Target, a gammaproteobacterial protein containing a co-chaperone DjlA N-terminal domain: MLQSINSFFKKHLNPTEEGDSDENAVDKIHLACAALMIELCKADQSIDEIELRKMSSILQNQFELPEDTLQELFDLAQQEADEATSVYQFTSLINDSYDQAAKIVLIKNMWEVAFADGNLDRYEDHLIRKVAELLYISHSDFIKTKLAVKNTQLFT

Starting binder, a nanobody (VHH): QVQLQESGGGLVQAGGSLRLSCAASGSISKFALLGWYRQAPGKQRELVAVIIDKDIFYADSVKGRFTISRDNAKNTVYLQMDSLRPEDTAVYYCNAYKNYGGSGGYWGQGTQVTVSS

Folding the sequences together gives this model.
Amino acid sequence: MLQSINSFFKKHLNPTEEGDSDENAVDKIHLACAALMIELCKADQSIDEIELRKMSSILQNQFELPEDTLQELFDLAQQEADEATSVYQFTSLINDSYDQAAKIVLIKNMWEVAFADGNLDRYEDHLIRKVAELLYISHSDFIKTKLAVKNTQLFT
Amino acid sequence: QVQLQESGGGLVQAGGSLRLSCAASGSISKFALLGWYRQAPGKQRELVAVIIDKDIFYADSVKGRFTISRDNAKNTVYLQMDSLRPEDTAVYYCNAYKNYGGSGGYWGQGTQVTVSS
Repeated sequence: MLQSINSFFKKHLNPTEEGDSDENAVDKIHLACAALMIELCKADQSIDEIELRKMSSILQNQFELPEDTLQELFDLAQQEADEATSVYQFTSLINDSYDQAAKIVLIKNMWEVAFADGNLDRYEDHLIRKVAELLYISHSDFIKTKLAVKNTQLFT
Repeated sequence: QVQLQESGGGLVQAGGSLRLSCAASGSISKFALLGWYRQAPGKQRELVAVIIDKDIFYADSVKGRFTISRDNAKNTVYLQMDSLRPEDTAVYYCNAYKNYGGSGGYWGQGTQVTVSS
């Protein structure tokens, strides 16, 4: 399970497999962000179609991940049994490369997925809070991101 | 690709004001992040202010003294710096991200701000 996700990162971060791209560091961070968002969607016992559509839109448009890469990552994440180990690994990768502003945007996007159906699950709230803590986002900035997204969803 | 050019830096006495401008070569309306960083000699670059969508975040050291704003029609981001202190002396960099590519963001060349006592 965990070895499969590590193999997935190695495969998609290796430029020689396709031979086309030099975006290795960016792809690794984007894949880590995608994996965190998939963990958020797994938190529900059943994945809401509205949340899935919002997550897919963010991952394809803002992280520029191909559909086949997203499907493979989603399948691997569904096999992952240890959420705590996965969250630590992904946040560690993000801390190595993202600055504070980029981490704030990631948290805002996690809220966008969590609020996509108009309801916030207590488990989703807990997971986003755990991720923000591991990324060293201050409590005040964490609350501000939550309110910013909640208010935007109410007025769209 | 978008190019960023800072201007408005200079020498100012403590308590004074400066307004920095960051002109973009293209539209900034679709950028997820627009911000200002600074780097003093021998220190790491630090966030000063950032606009994320409609929300603004400031470093604690500049809250109440600095104001970030944007003018989408002019493709320009501003940093109004009031009540300047000698510790605000740094090279100020404009920064923009279109997507979640933190390592792929656009940076200006920087403008020097020097605050004398």

The site on the target was mostly helical. It included a hydrophobic patch (A101, A102, I104 and V105) near K108 and E112, a stretch from S138 to A148, the loop residues Y98 and D99, and the segment N61 to E64 together with H30. The starting nanobody met it through CDR2, Y100 in CDR3, and a hydrogen bond from framework Y37 to target D99.

Residues are numbered sequentially along each chain, without an antibody scheme, and all mutations were in the binder. Every structure and outcome here was computed, and none was measured in an assay.

## Variant 1: F57D+G102S

F57 in CDR2 lay against target I104, D141, K144 and T145, while G102 in CDR3 had no steady partner. Replacing both weakened predicted binding relative to the starting design. The variant could not be placed on the target with confidence. Aspartate probably suited this spot poorly, removing a broad nonpolar ring and bringing negative charge near target D141, though G102S may have contributed.

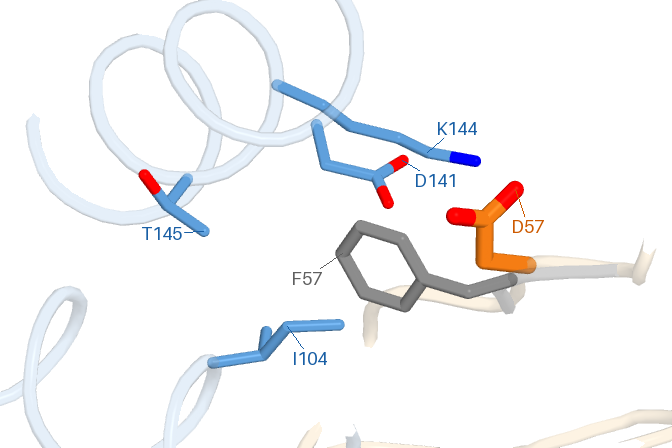
F57D overlaid on the earlier pose beside target I104, D141, K144 and T145, with the old side chain gray, the new one orange and target residues blue. The close-ups each come from a single predicted structure, whose polar contacts are dashed; the text goes by what most predictions agree on, which may be fewer bonds.

## Variant 2: F57L+Y100H

This pair changed F57 along with Y100, which rested on target Q62 and V105. The predicted effect was negative. No reliable binding geometry emerged, but the two smaller side chains may have covered too little of the target.

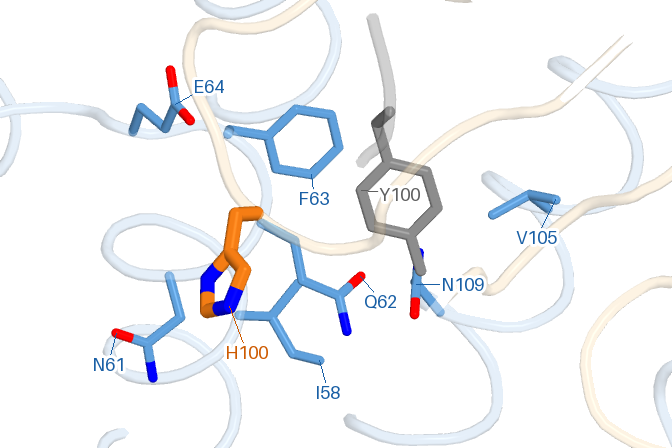
Y100H laid onto the earlier pose, with target residues including Q62, F63 and V105.

## Variant 3: D53E+Y97F+Y100R+G101A

D53 formed a salt bridge with target K108, Y100 touched target Q62 and V105, G101 grazed target H30, and Y97 had no stable contact. The modelled interface deteriorated, and the pose became uncertain. A charged arginine beside target V105 was one possible cause among the four changes.

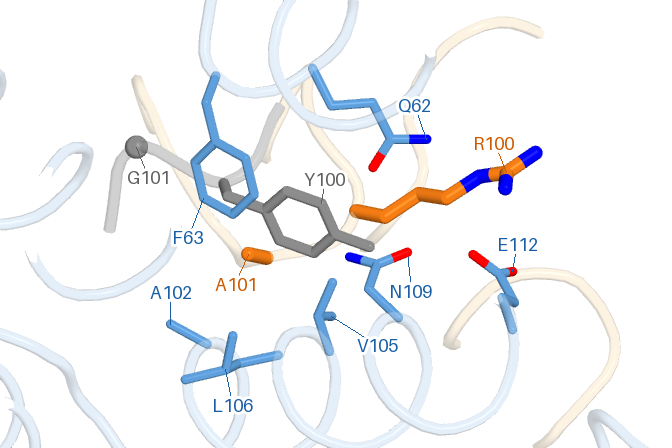
Y100R and G101A superimposed on the earlier pose near target Q62, F63, A102 and V105.

## Variant 4: D53G+N99R+Y100F+G101I

D53, Y100 and G101 changed again, now with N99, which lightly brushed target N61, Q62 and E64. The combination was predicted to impair binding. Glycine could not keep the salt bridge to target K108, but without a dependable pose the cause remained open.

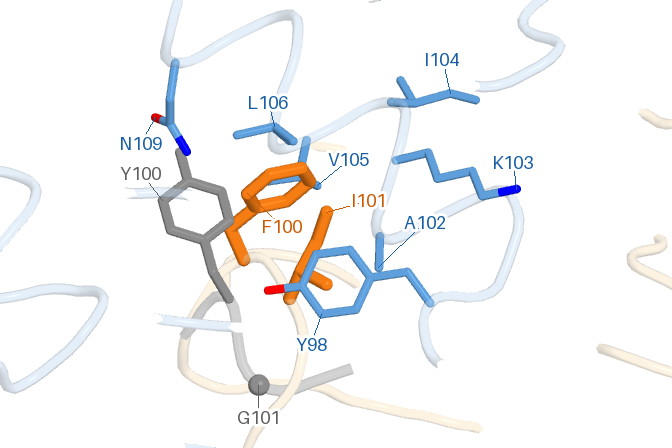
Y100F and G101I overlaid on the earlier pose near target Y98, A102 and V105.

## Variant 5: I52M+D55H+N99S+S103L

In CDR2, I52 sat against target I104, V105 and K108, and D55 paired with that same lysine. N99 made only glancing contacts, and S103 had no steady ones. Predicted affinity decreased, so the starting design remained the running best. The new contacts were uncertain, although losing a salt bridge and exchanging a branched side chain for flexible methionine could both have loosened CDR2.

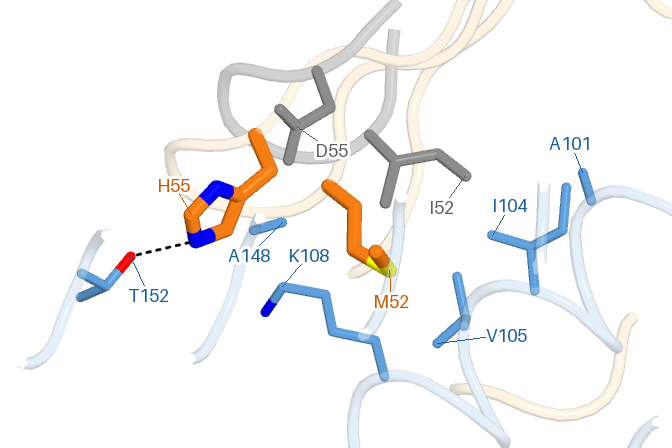
I52M and D55H with target residues including I104, V105, K108 and A148.

## Variant 6: A32L+I56P

A32 in CDR1 had no lasting contact, and I56 in CDR2 hydrogen-bonded through its backbone to target K144. Predicted binding was much stronger, and both mutations were carried forward into a new running best.

L32 reached target V105, and P56 kept the backbone bond. CDR3 contacts also shifted: Y100 traded its packing against target Q62 for target A102, and G101 gained a backbone-to-backbone hydrogen bond with target Q62. Leucine probably buried more of the hydrophobic patch, and proline may have stiffened CDR2, but neither was tested alone.

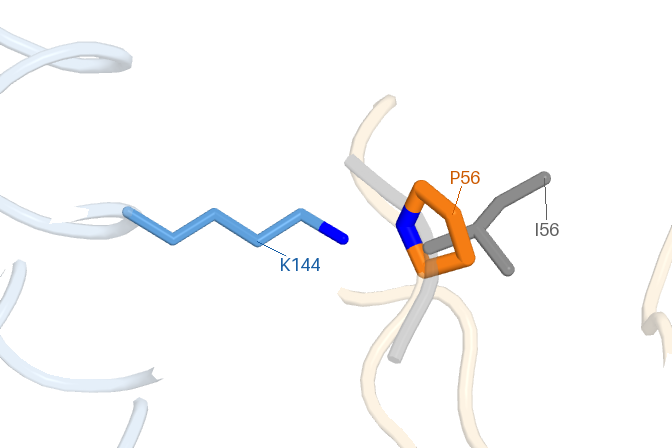
I56P beside target K144.

## Variant 7: D55N+S103I

In the running best, D55 held its salt bridge to target K108, and S103 just reached target E64. With these mutations the modelled interface deteriorated sharply. N55 only skimmed target A148, and I103 found no steady partner. Because asparagine resembles aspartate in size but lacks its charge, the lost salt bridge was the likeliest explanation, though S103I could not be excluded.

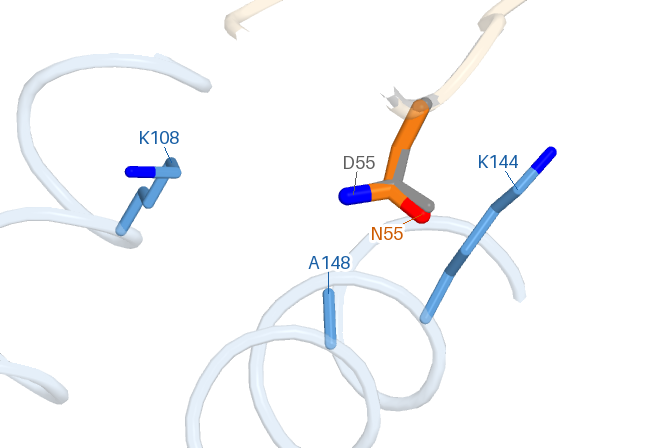
D55N with target K108, K144 and A148.

## Variant 8: D55A+F57G

D55 paired with target K108, while F57 covered target I104, D141, K144 and T145. The predicted effect was strongly negative, and no trustworthy pose was found. Removing both the carboxylate and the ring presumably left CDR2 with little grip.

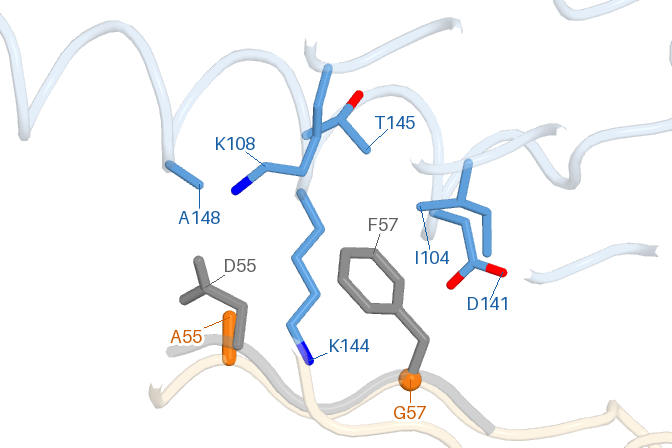
F57G and D55A laid onto the earlier pose near target I104, K108, D141, K144 and T145.

## Variant 9: F57M+Y100F

F57 was mutated together with Y100, which by now lay against target Y98 and A102 and hydrogen-bonded to target D99. Predicted affinity decreased greatly. The binder's placement was unresolved. Methionine may have been a poor substitute for the flat ring at 57, but its effect could not be separated from that of removing the tyrosine hydroxyl.

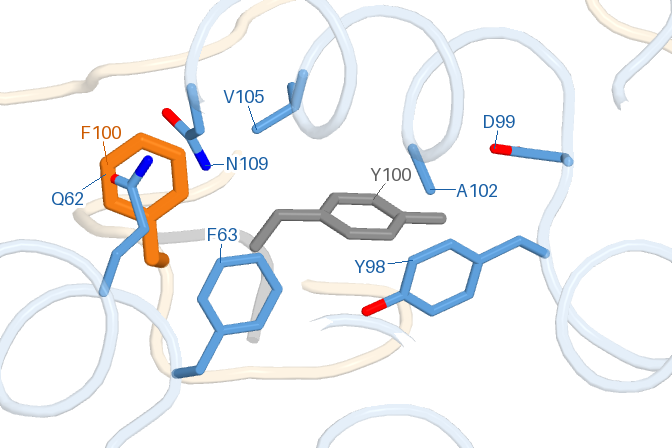
Y100F superimposed on the earlier pose near target Y98, D99, A102 and V105.

## Variant 10: F57H+S103G

These mutations replaced the ring spanning target I104 and the K144 helix, and the serine that grazed target E64. Predicted binding was far weaker, with no well-defined pose. Histidine is aromatic but smaller and more polar than phenylalanine, which suggested that a ring alone was not enough at 57.

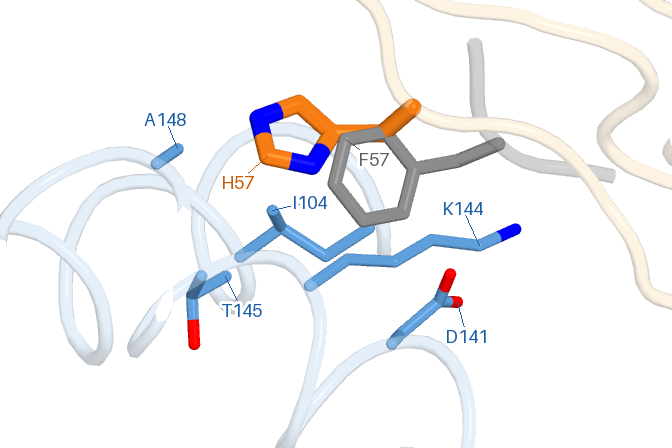
F57H among target I104, D141, K144, T145 and A148.

## Variant 11: I52Y+D55N

I52 nestled against target I104, V105 and K108, and D55 supplied a counter-charge to the lysine. The pair was predicted to impair binding severely. New contacts could not be assigned reliably. Tyrosine may have crowded the patch, but D55N, shared with variant 7, might have accounted for the loss by itself.

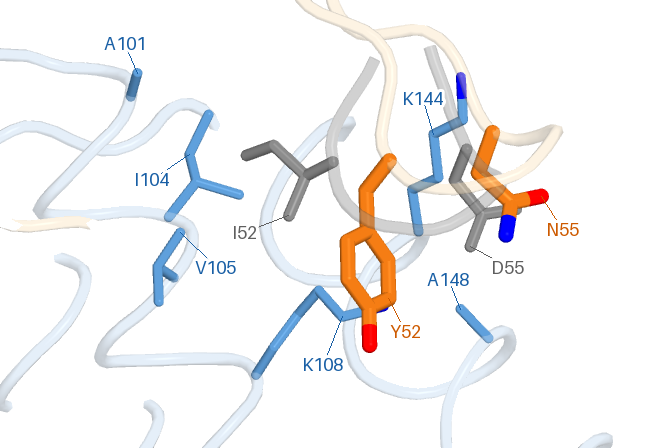
I52Y and D55N overlaid on the earlier pose near target I104, V105, K108 and A148.

## Variant 12: L33V+I52L

L33 in CDR1 and I52 both touched target V105, with I52 also meeting target I104 and K108. The modelled interface deteriorated markedly, leaving the pose in doubt. Both replacements were still hydrophobic, so side-chain length or branching probably mattered at one or both positions.

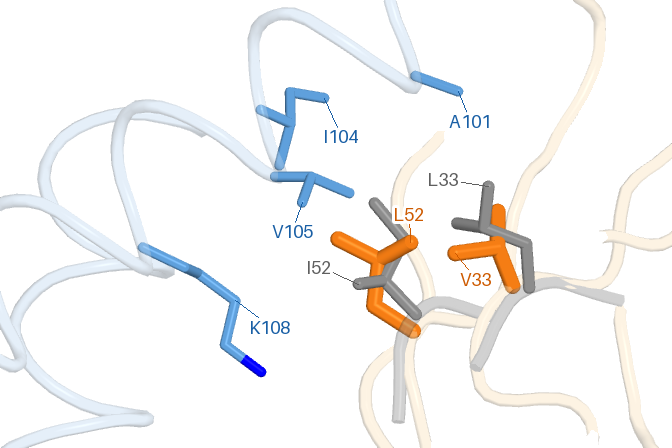
I52L and L33V with target A101, I104, V105 and K108.

## Variant 13: K30S+Y100L

K30 in CDR1 had no steady partner, whereas Y100 contacted target Y98, D99 and A102. Predicted affinity increased, and this variant became the running best.

S30 likewise made no stable contact. L100 settled against target F63 and V105, and its backbone hydrogen-bonded to target H30 and to the backbone of target Q62. Binder L32 and N99 also gained packing against target Q62, and framework L47 against target A101. The contacts pointed to Y100L as the likelier contributor, perhaps because leucine fitted the nonpolar surface while letting the backbones pair.

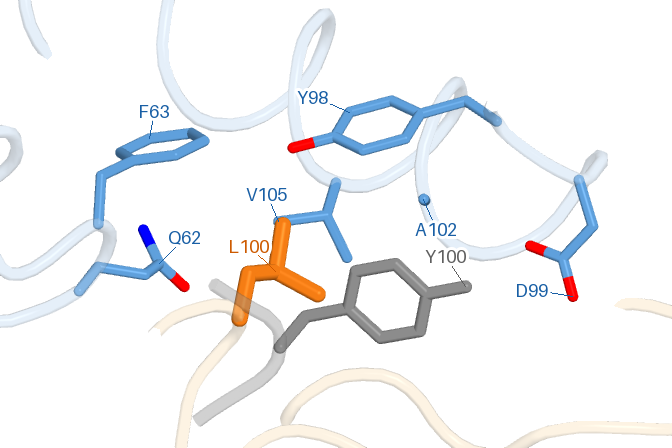
Y100L with target Q62, F63, Y98, D99, A102 and V105.

## Variant 14: K54G+G101L+G102P+G104S

G101 and G102 made backbone hydrogen bonds to target Q62 and E64, respectively. Neither K54 nor G104 engaged the target steadily. The predicted effect was positive, and all four mutations joined the running best.

L101 lay against target F63 and E64, while G54, P102 and S104 had no consistent contacts. Binder I52 added target A101. L100 took over from L32 in packing against target Q62 and lost its bond to target H30. The added packing, possibly helped by a stiffer proline-containing loop, may have outweighed the lost hydrogen bonds, but no single mutation could be credited.

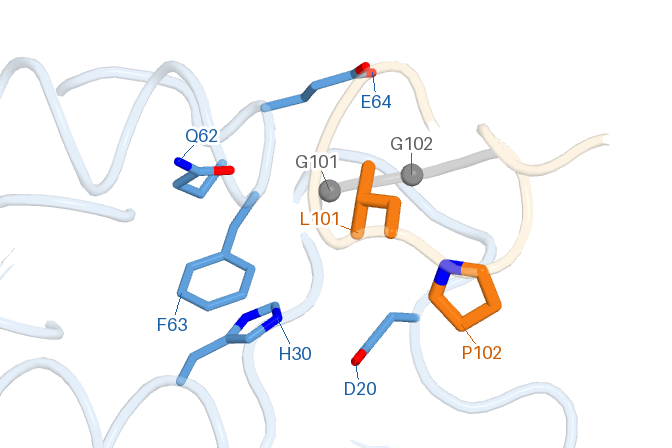
G101L and G102P with target D20, H30, Q62, F63 and E64.

## Variant 15: Y97A+K98R

Neither Y97 nor K98, near the start of CDR3, had a steady contact with the target. Predicted binding was weaker, and the running best was kept. A97 remained without a partner, and R98 only brushed target Q62. These contacts did not explain the result, though the tyrosine may have supported the loop's shape.

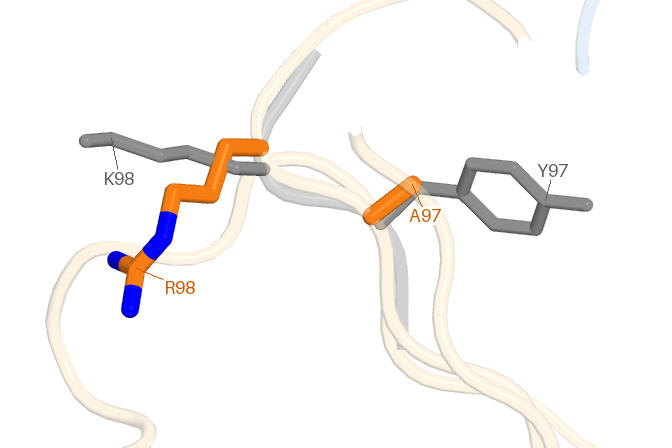
K98R and Y97A, with no target residue close enough to be drawn.

## The overall best

Variant 14 was the best design, with far stronger predicted binding than the start. It carried K30S+A32L+K54G+I56P+Y100L+G101L+G102P+G104S.

Final sequence: QVQLQESGGGLVQAGGSLRLSCAASGSISSFLLLGWYRQAPGKQRELVAVIIDGDPFYADSVKGRFTISRDNAKNTVYLQMDSLRPEDTAVYYCNAYKNLLPSSGYWGQGTQVTVSS

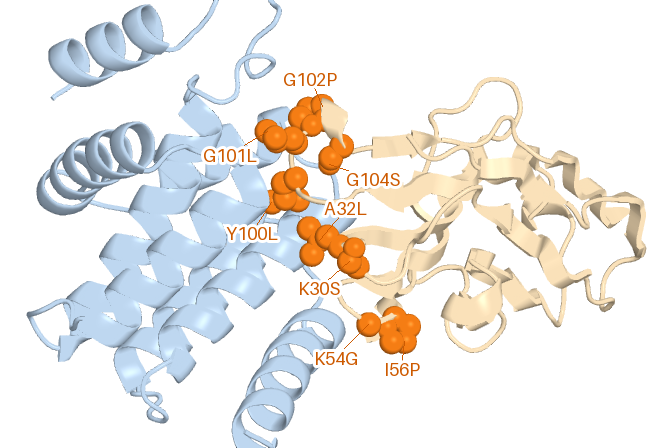
The whole final complex, with the target pale blue, the binder pale orange and side chains that differ from the start as orange spheres.

## What this target wants from a binder

The predictions favored closely fitted aliphatic side chains over the target's hydrophobic patch: binder L32 and L33 on target V105, and binder I52 across target A101, I104 and V105. Alongside these, they favored a negative charge at binder position 55 for target K108, and phenylalanine at 57 against target I104, D141, K144 and T145. Binder position 56 bonded through its backbone and accommodated proline.

In CDR3, the favored design had leucines at 100 and 101 around target F63, a backbone pairing with target Q62, and N99 hydrogen-bonding to target N61 and E64. Its framework added polar contacts that no variant tested, from Y37 to target D99 and from K63 to target S140 and D141.

The predictions argued against neutralizing binder D55, making F57 smaller or more polar, reshaping L33 and I52, or assuming that Y97 and K98 were free to change because they lacked contacts. Every variant combined mutations, so these preferences are inferences, best supported at positions 55 and 57.